# Design review: a nanobody against a Gfo/Idh/MocA-like oxidoreductase

The site on this bacterial Gfo/Idh/MocA-like oxidoreductase N-terminal domain-containing protein mixes nonpolar side chains with loops that carry lysines and exposed backbone. A binder has to cover the greasy surface while compensating the polar groups it takes out of water.

Target sequence: MNNKRLGIGFIGGGFITRFHIQSLLAVRDVDVIGVMSKTLKSAEESADLANQIGVGDNAKAYKSITDMIADPKINALWVCSPNFARIETFEEIANAISSGKR

Starting nanobody (VHH, 120 residues): QVQLVESGGGMVQPGGSLRLSCAASGFTFGDYAMSWVRRAPGKGPEWVSDIFPKGDWIYYADSVKGRFTISRDNAKNTLYLQMNSLKPEDTALYYCVKDHGGDSPFDGSWGQGTQVTVSS

All structures and outcomes here come from computation, and none has been measured in an experiment. Residues are numbered sequentially along each chain, with no antibody numbering scheme. Each candidate is built on and compared with the template, meaning the best design so far.

## 1. F106D in CDR3

Swapping in F106D is predicted to leave the nanobody a weaker binder. Its F106 makes no consistent contact with the target, yet with aspartate there the complex cannot be modelled reliably. No lost contact explains this, though the ring may help support CDR3 itself. The starting design remains the template.

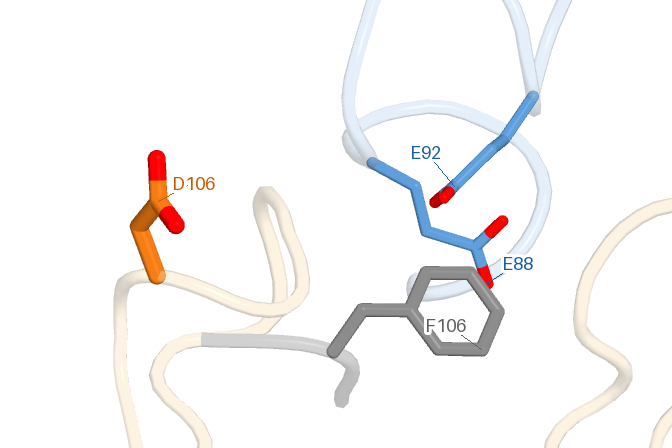
F106D laid onto the template's pose, with the old side chain in gray, the new one in orange and target E88 and E92 in blue. Dashes in these pictures mark polar contacts in a single prediction; only those that persist from model to model count as bonds in the text.

## 2. W57L in CDR2

W57L yields a binder expected to grip the target less firmly than the template does. The tryptophan lies against a hydrophobic patch formed by target I11, M36, I65 and V79, whereas the leucine candidate has no dependable placement. Leucine is also nonpolar but probably too small to span this surface, and W57 stays.

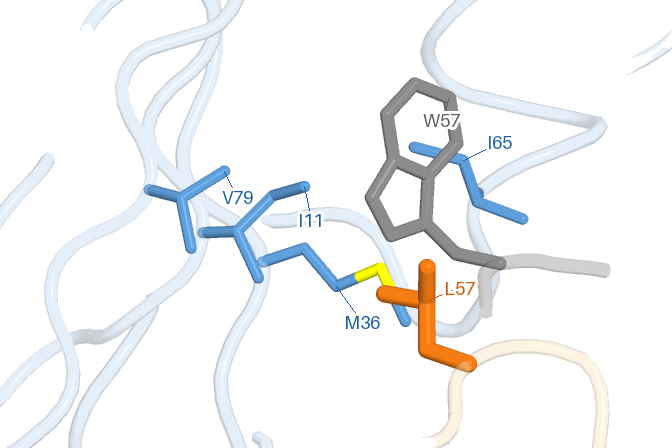
W57L beside target I11, M36, I65 and V79.

## 3. F106G in CDR3

Carrying F106G, the modelled complex appears less stable than the template. The phenylalanine has no lasting target contact to lose, but the binding geometry becomes uncertain without it. Glycine adds no charge, so removal of the ring is the simplest inference that covers both this result and the aspartate one.

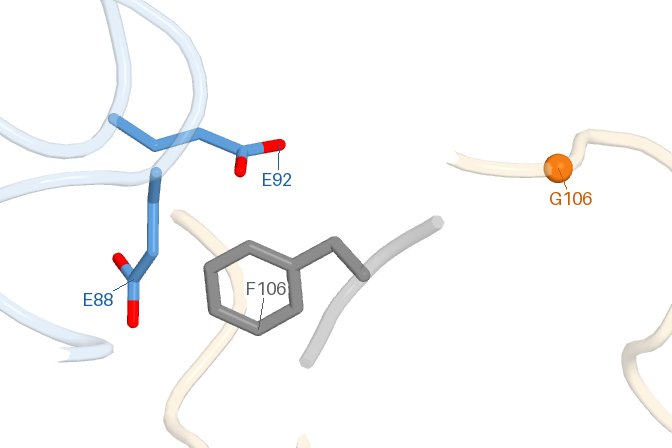
F106G laid onto the template's pose, with target E88 and E92.

## 4. F106E in CDR3

With F106E, the nanobody is predicted to bind more weakly. Again a residue without a persistent target partner is replaced, and again no trustworthy pose emerges. Repulsion from target E88 and E92 might penalize the acidic replacements, but cannot account for glycine. A structural role within the binder would fit all three, and F106 is retained.

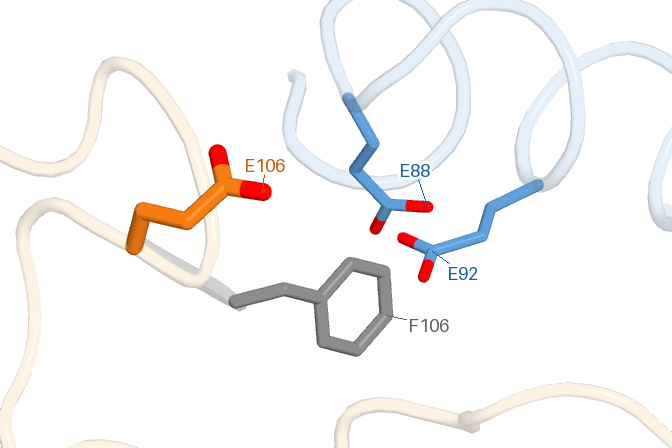
F106E superimposed on the template's pose, with target E88 and E92.

## 5. D99Y in CDR3

D99Y gives a binder with a firmer computed grip than the template. The aspartate forms a salt bridge with target K38, while the tyrosine hydrogen bonds to that lysine and rests against it. This plausibly suits a side chain with a long hydrocarbon stem, especially as binder D50 still pairs with its charge.

The pose also shifts. Binder D31 gains a salt bridge to target K63, binder A33 gains a backbone hydrogen bond with target K38, and binder K54 comes close to the like charge of K63. Packing is lost between binder D50 and target K38, and between binder Y59 and target V79. The gain may reflect this whole rearrangement. D99Y enters the template.

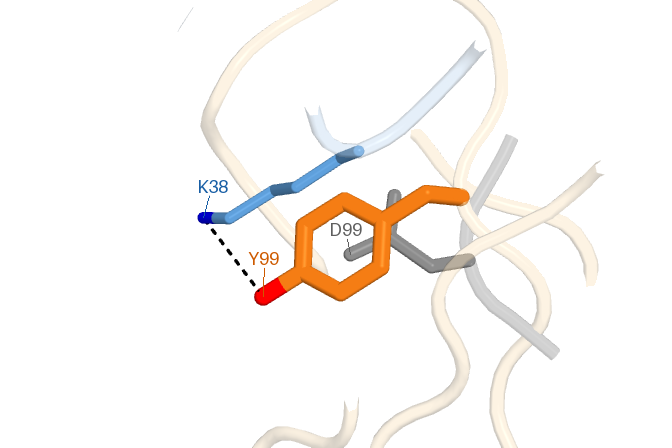
D99Y next to target K38.

## 6. P53R in CDR2

With P53R, the predicted complex looks far less stable than the template. The proline sits against target K38, and the arginine candidate cannot be placed with confidence. A long cation is probably a poor neighbor for target K38 and K63, and losing proline may also loosen the CDR2 turn. P53 stays.

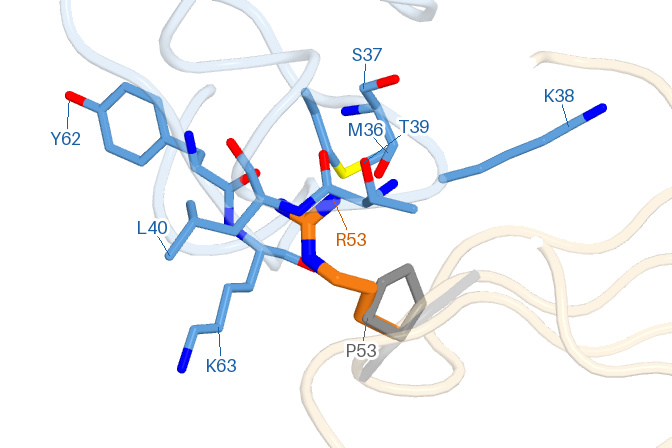
P53R laid onto the template's pose, with target M36 through L40, Y62 and K63.

## 7. G30D in CDR1

Introducing G30D is predicted to make the nanobody a much stronger binder. Glycine only grazes target K63, whereas aspartate forms a salt bridge with it. Neighboring binder D31, already paired with that lysine, now also leans on target L40. The added negative charge likely helps seat CDR1 on these basic loops. The template now carries G30D/D99Y.

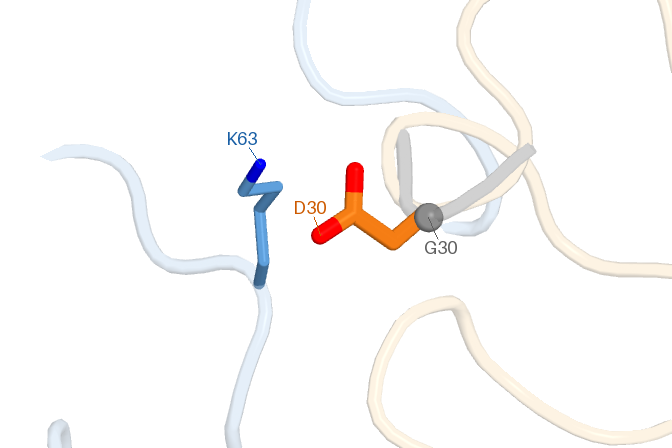
G30D and target K63, with the previous binder laid onto the new pose.

## 8. D31E in CDR1

D31E yields a binder expected to hold the target far less firmly. The aspartate pairs with target K63, nestles against target L40 and shares a backbone hydrogen bond with it. Glutamate merely brushes target K38, T39 and L40. Hydrogen bonds from binder K54 to target K63 and from binder D56 to target S64 also disappear. Since the charge is unchanged, the extra methylene probably spoils the fit, and D31 is kept.

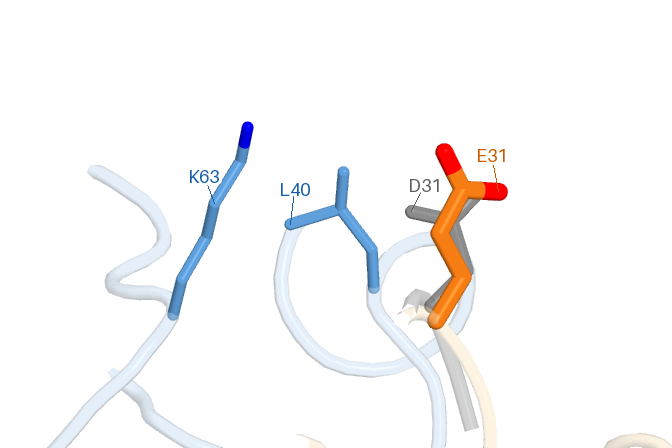
D31E with target L40 and K63.

## 9. A33W in CDR1

Carrying A33W, the computed complex appears far less stable than the template. Alanine fits against target K38, close enough for their backbones to hydrogen bond. With tryptophan, no convincing arrangement is found, presumably because so close an approach leaves no room for an indole. The template keeps A33.

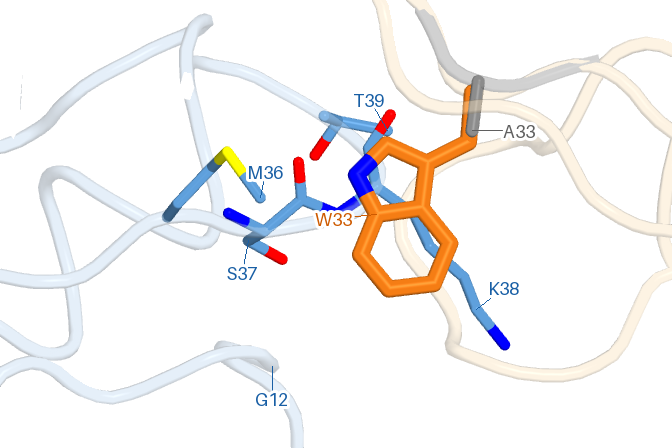
A33W laid onto the template's pose, with target G12 and M36 through T39.

## 10. F52I in CDR2

Swapping in F52I leaves a much weaker predicted binder. The phenyl ring covers target I11, M36, S37 and K38, where a strand runs into a loop, and the isoleucine candidate has no well-defined pose. Hydrophobicity alone seems insufficient, as a branched chain lacks the ring's reach and flat face. F52 remains.

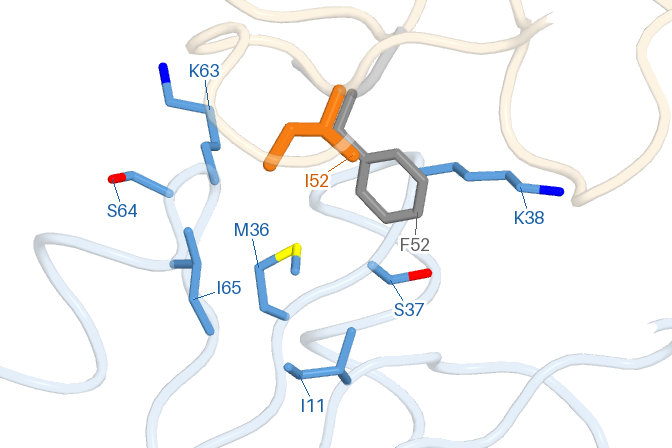
F52I among target I11, M36 through K38, and K63 through I65.

## 11. W57I in CDR2

W57I produces a binder modelled to grip far less firmly than the template. In this template the tryptophan reaches target I11, M36, I65, L77, V79 and R102, of which isoleucine keeps only I11 and M36. Binder D30 and D31 also lose their salt bridges to target K63, and D31 its packing against target L40. As with leucine, a smaller side chain seems unable to anchor the binder on this patch, so W57 stays.

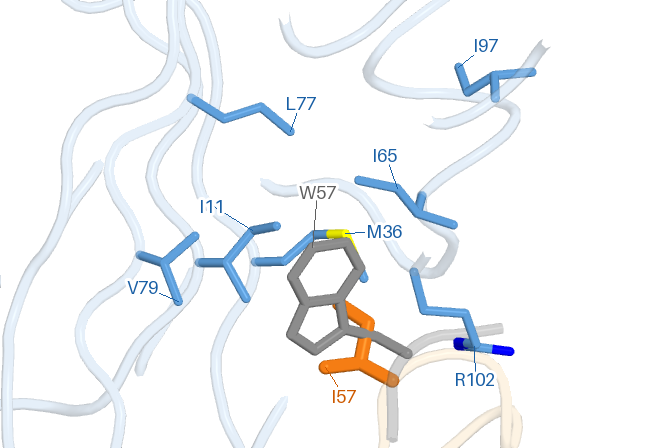
W57I with target I11, M36, I65, L77, V79, I97 and R102.

## 12. I58V in CDR2

With I58V, the complex is predicted to be far less stable. Isoleucine makes only glancing contact with target R102, valine has no regular partner, and binder D31 loses its packing against target L40. These small changes do not explain so large a drop. Binder I58, which is retained, may help position its neighbor W57.

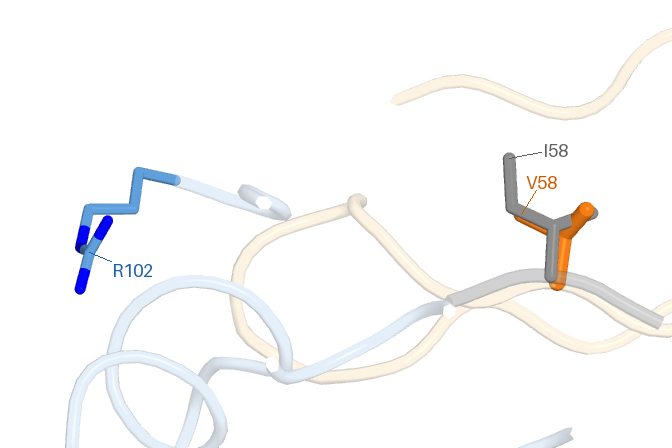
I58V with target R102.

## 13. P53Y in CDR2

Substituting P53Y is expected to weaken binding. Proline contacts target K38, while tyrosine lies against target M36, K38, T39 and K63 and hydrogen bonds to the backbone of S37, T39 and L40. Binder D30 gains a backbone hydrogen bond to target K63. Binder K54 loses its own, along with its like-charge approach to that lysine.

The richer contacts do not account for the outcome. Together with the arginine result, it suggests that proline's hold on the loop shape matters more. P53 is kept.

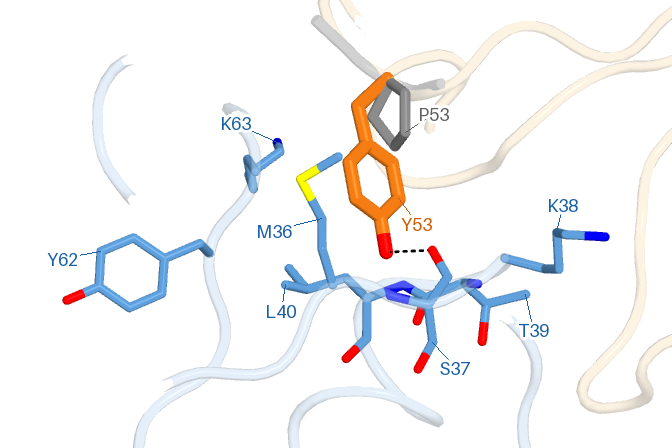
P53Y with target M36 through L40, Y62 and K63.

## 14. F52T in CDR2

F52T yields a binder with a far looser predicted grip than the template. The ring that lies across target I11, M36, S37 and K38 gives way to a small polar side chain, and the placement becomes unreliable. Threonine and isoleucine differ in polarity but both fare badly, which points to the missing aromatic surface. The template is unchanged.

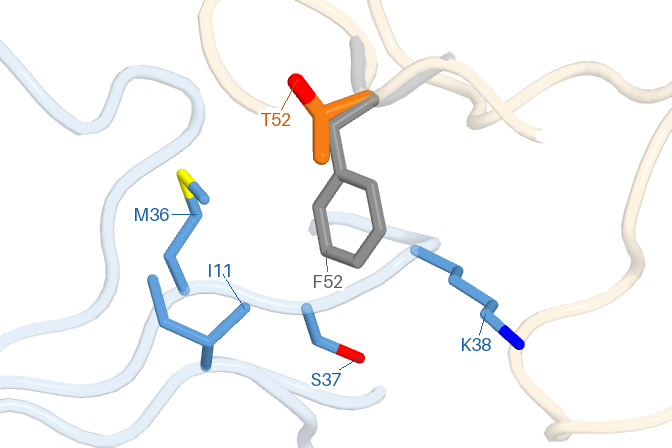
F52T laid onto the template's pose, with target I11, M36, S37 and K38.

## 15. Y32W in CDR1

Carrying Y32W, the modelled complex appears much less stable. Either ring touches target T39, but the neighbors suffer: binder D30 loses its salt bridge to target K63, and binder D31 loses its backbone hydrogen bond and packing with target L40. A new contact between binder Y59 and target S81 does not compensate. The larger ring probably displaces CDR1, and Y32 stays.

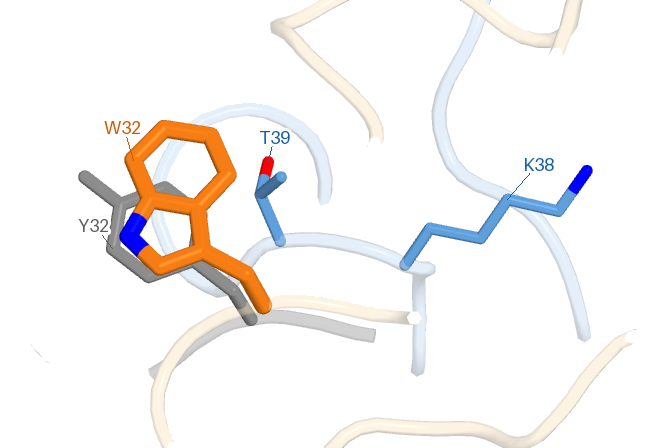
Y32W beside target K38 and T39.

## 16. K54G in CDR2

Swapping in K54G is predicted to leave the nanobody a stronger binder. The lysine rests against target K63 and S64, but brings its positive charge near that of K63. Glycine gives up this packing and keeps the backbone hydrogen bond with K63, while binder W57 loses contact with target M36. Relief of repulsion likely outweighs those losses, though glycine may also ease the turn. K54G is carried forward.

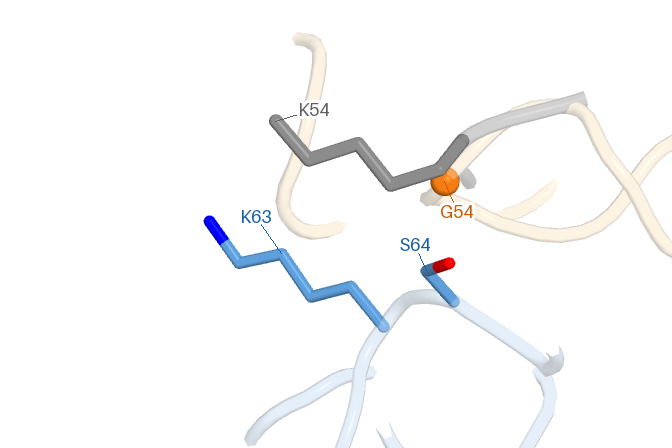
K54G with target K63 and S64.

## What this target wants from a binder

The best design overall carries G30D/K54G/D99Y. It is predicted to bind far better than the start, and its interface is modelled with confidence.

Final sequence: QVQLVESGGGMVQPGGSLRLSCAASGFTFDDYAMSWVRRAPGKGPEWVSDIFPGGDWIYYADSVKGRFTISRDNAKNTLYLQMNSLKPEDTALYYCVKYHGGDSPFDGSWGQGTQVTVSS

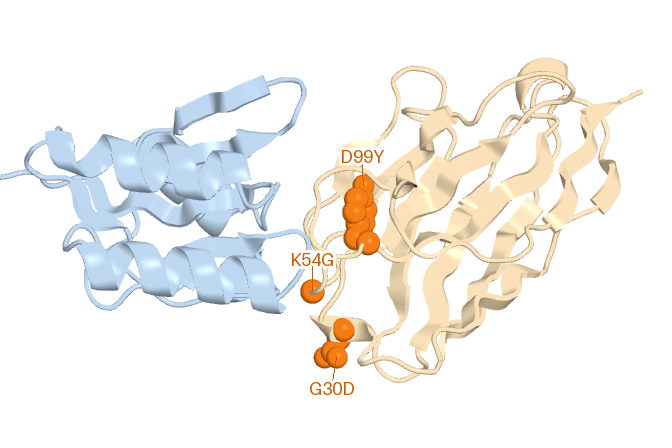
The whole final complex, with the target in pale blue, the binder in pale orange and the G30D/K54G/D99Y positions as orange spheres.

The predictions favor a binder organized around target K38, target K63 and the adjacent hydrophobic patch. K63 is best met by aspartates at binder positions 30 and 31, with glycine at 54 offering a backbone hydrogen bond free of competing charge. K38 takes a salt bridge from binder D50 and packing from a small A33, a rigid P53 and an aromatic Y99, although the tyrosine's hydrogen bond is not seen in the final model.

The nonpolar surface favors broad aromatic side chains, with binder F52 over target I11 and M36, and binder W57 over target I11, I65 and V79. Alongside them, binder D56 hydrogen bonds to target S64, I65 and T66, though no candidate tests it.

The same predictions argue against positive charge at binder positions 53 and 54, extra bulk at 31, 32, 33 and 53, and smaller nonaromatic residues at 52 and 57. They also favor keeping binder I58 and F106, since a residue with little or no target contact can still be costly to replace.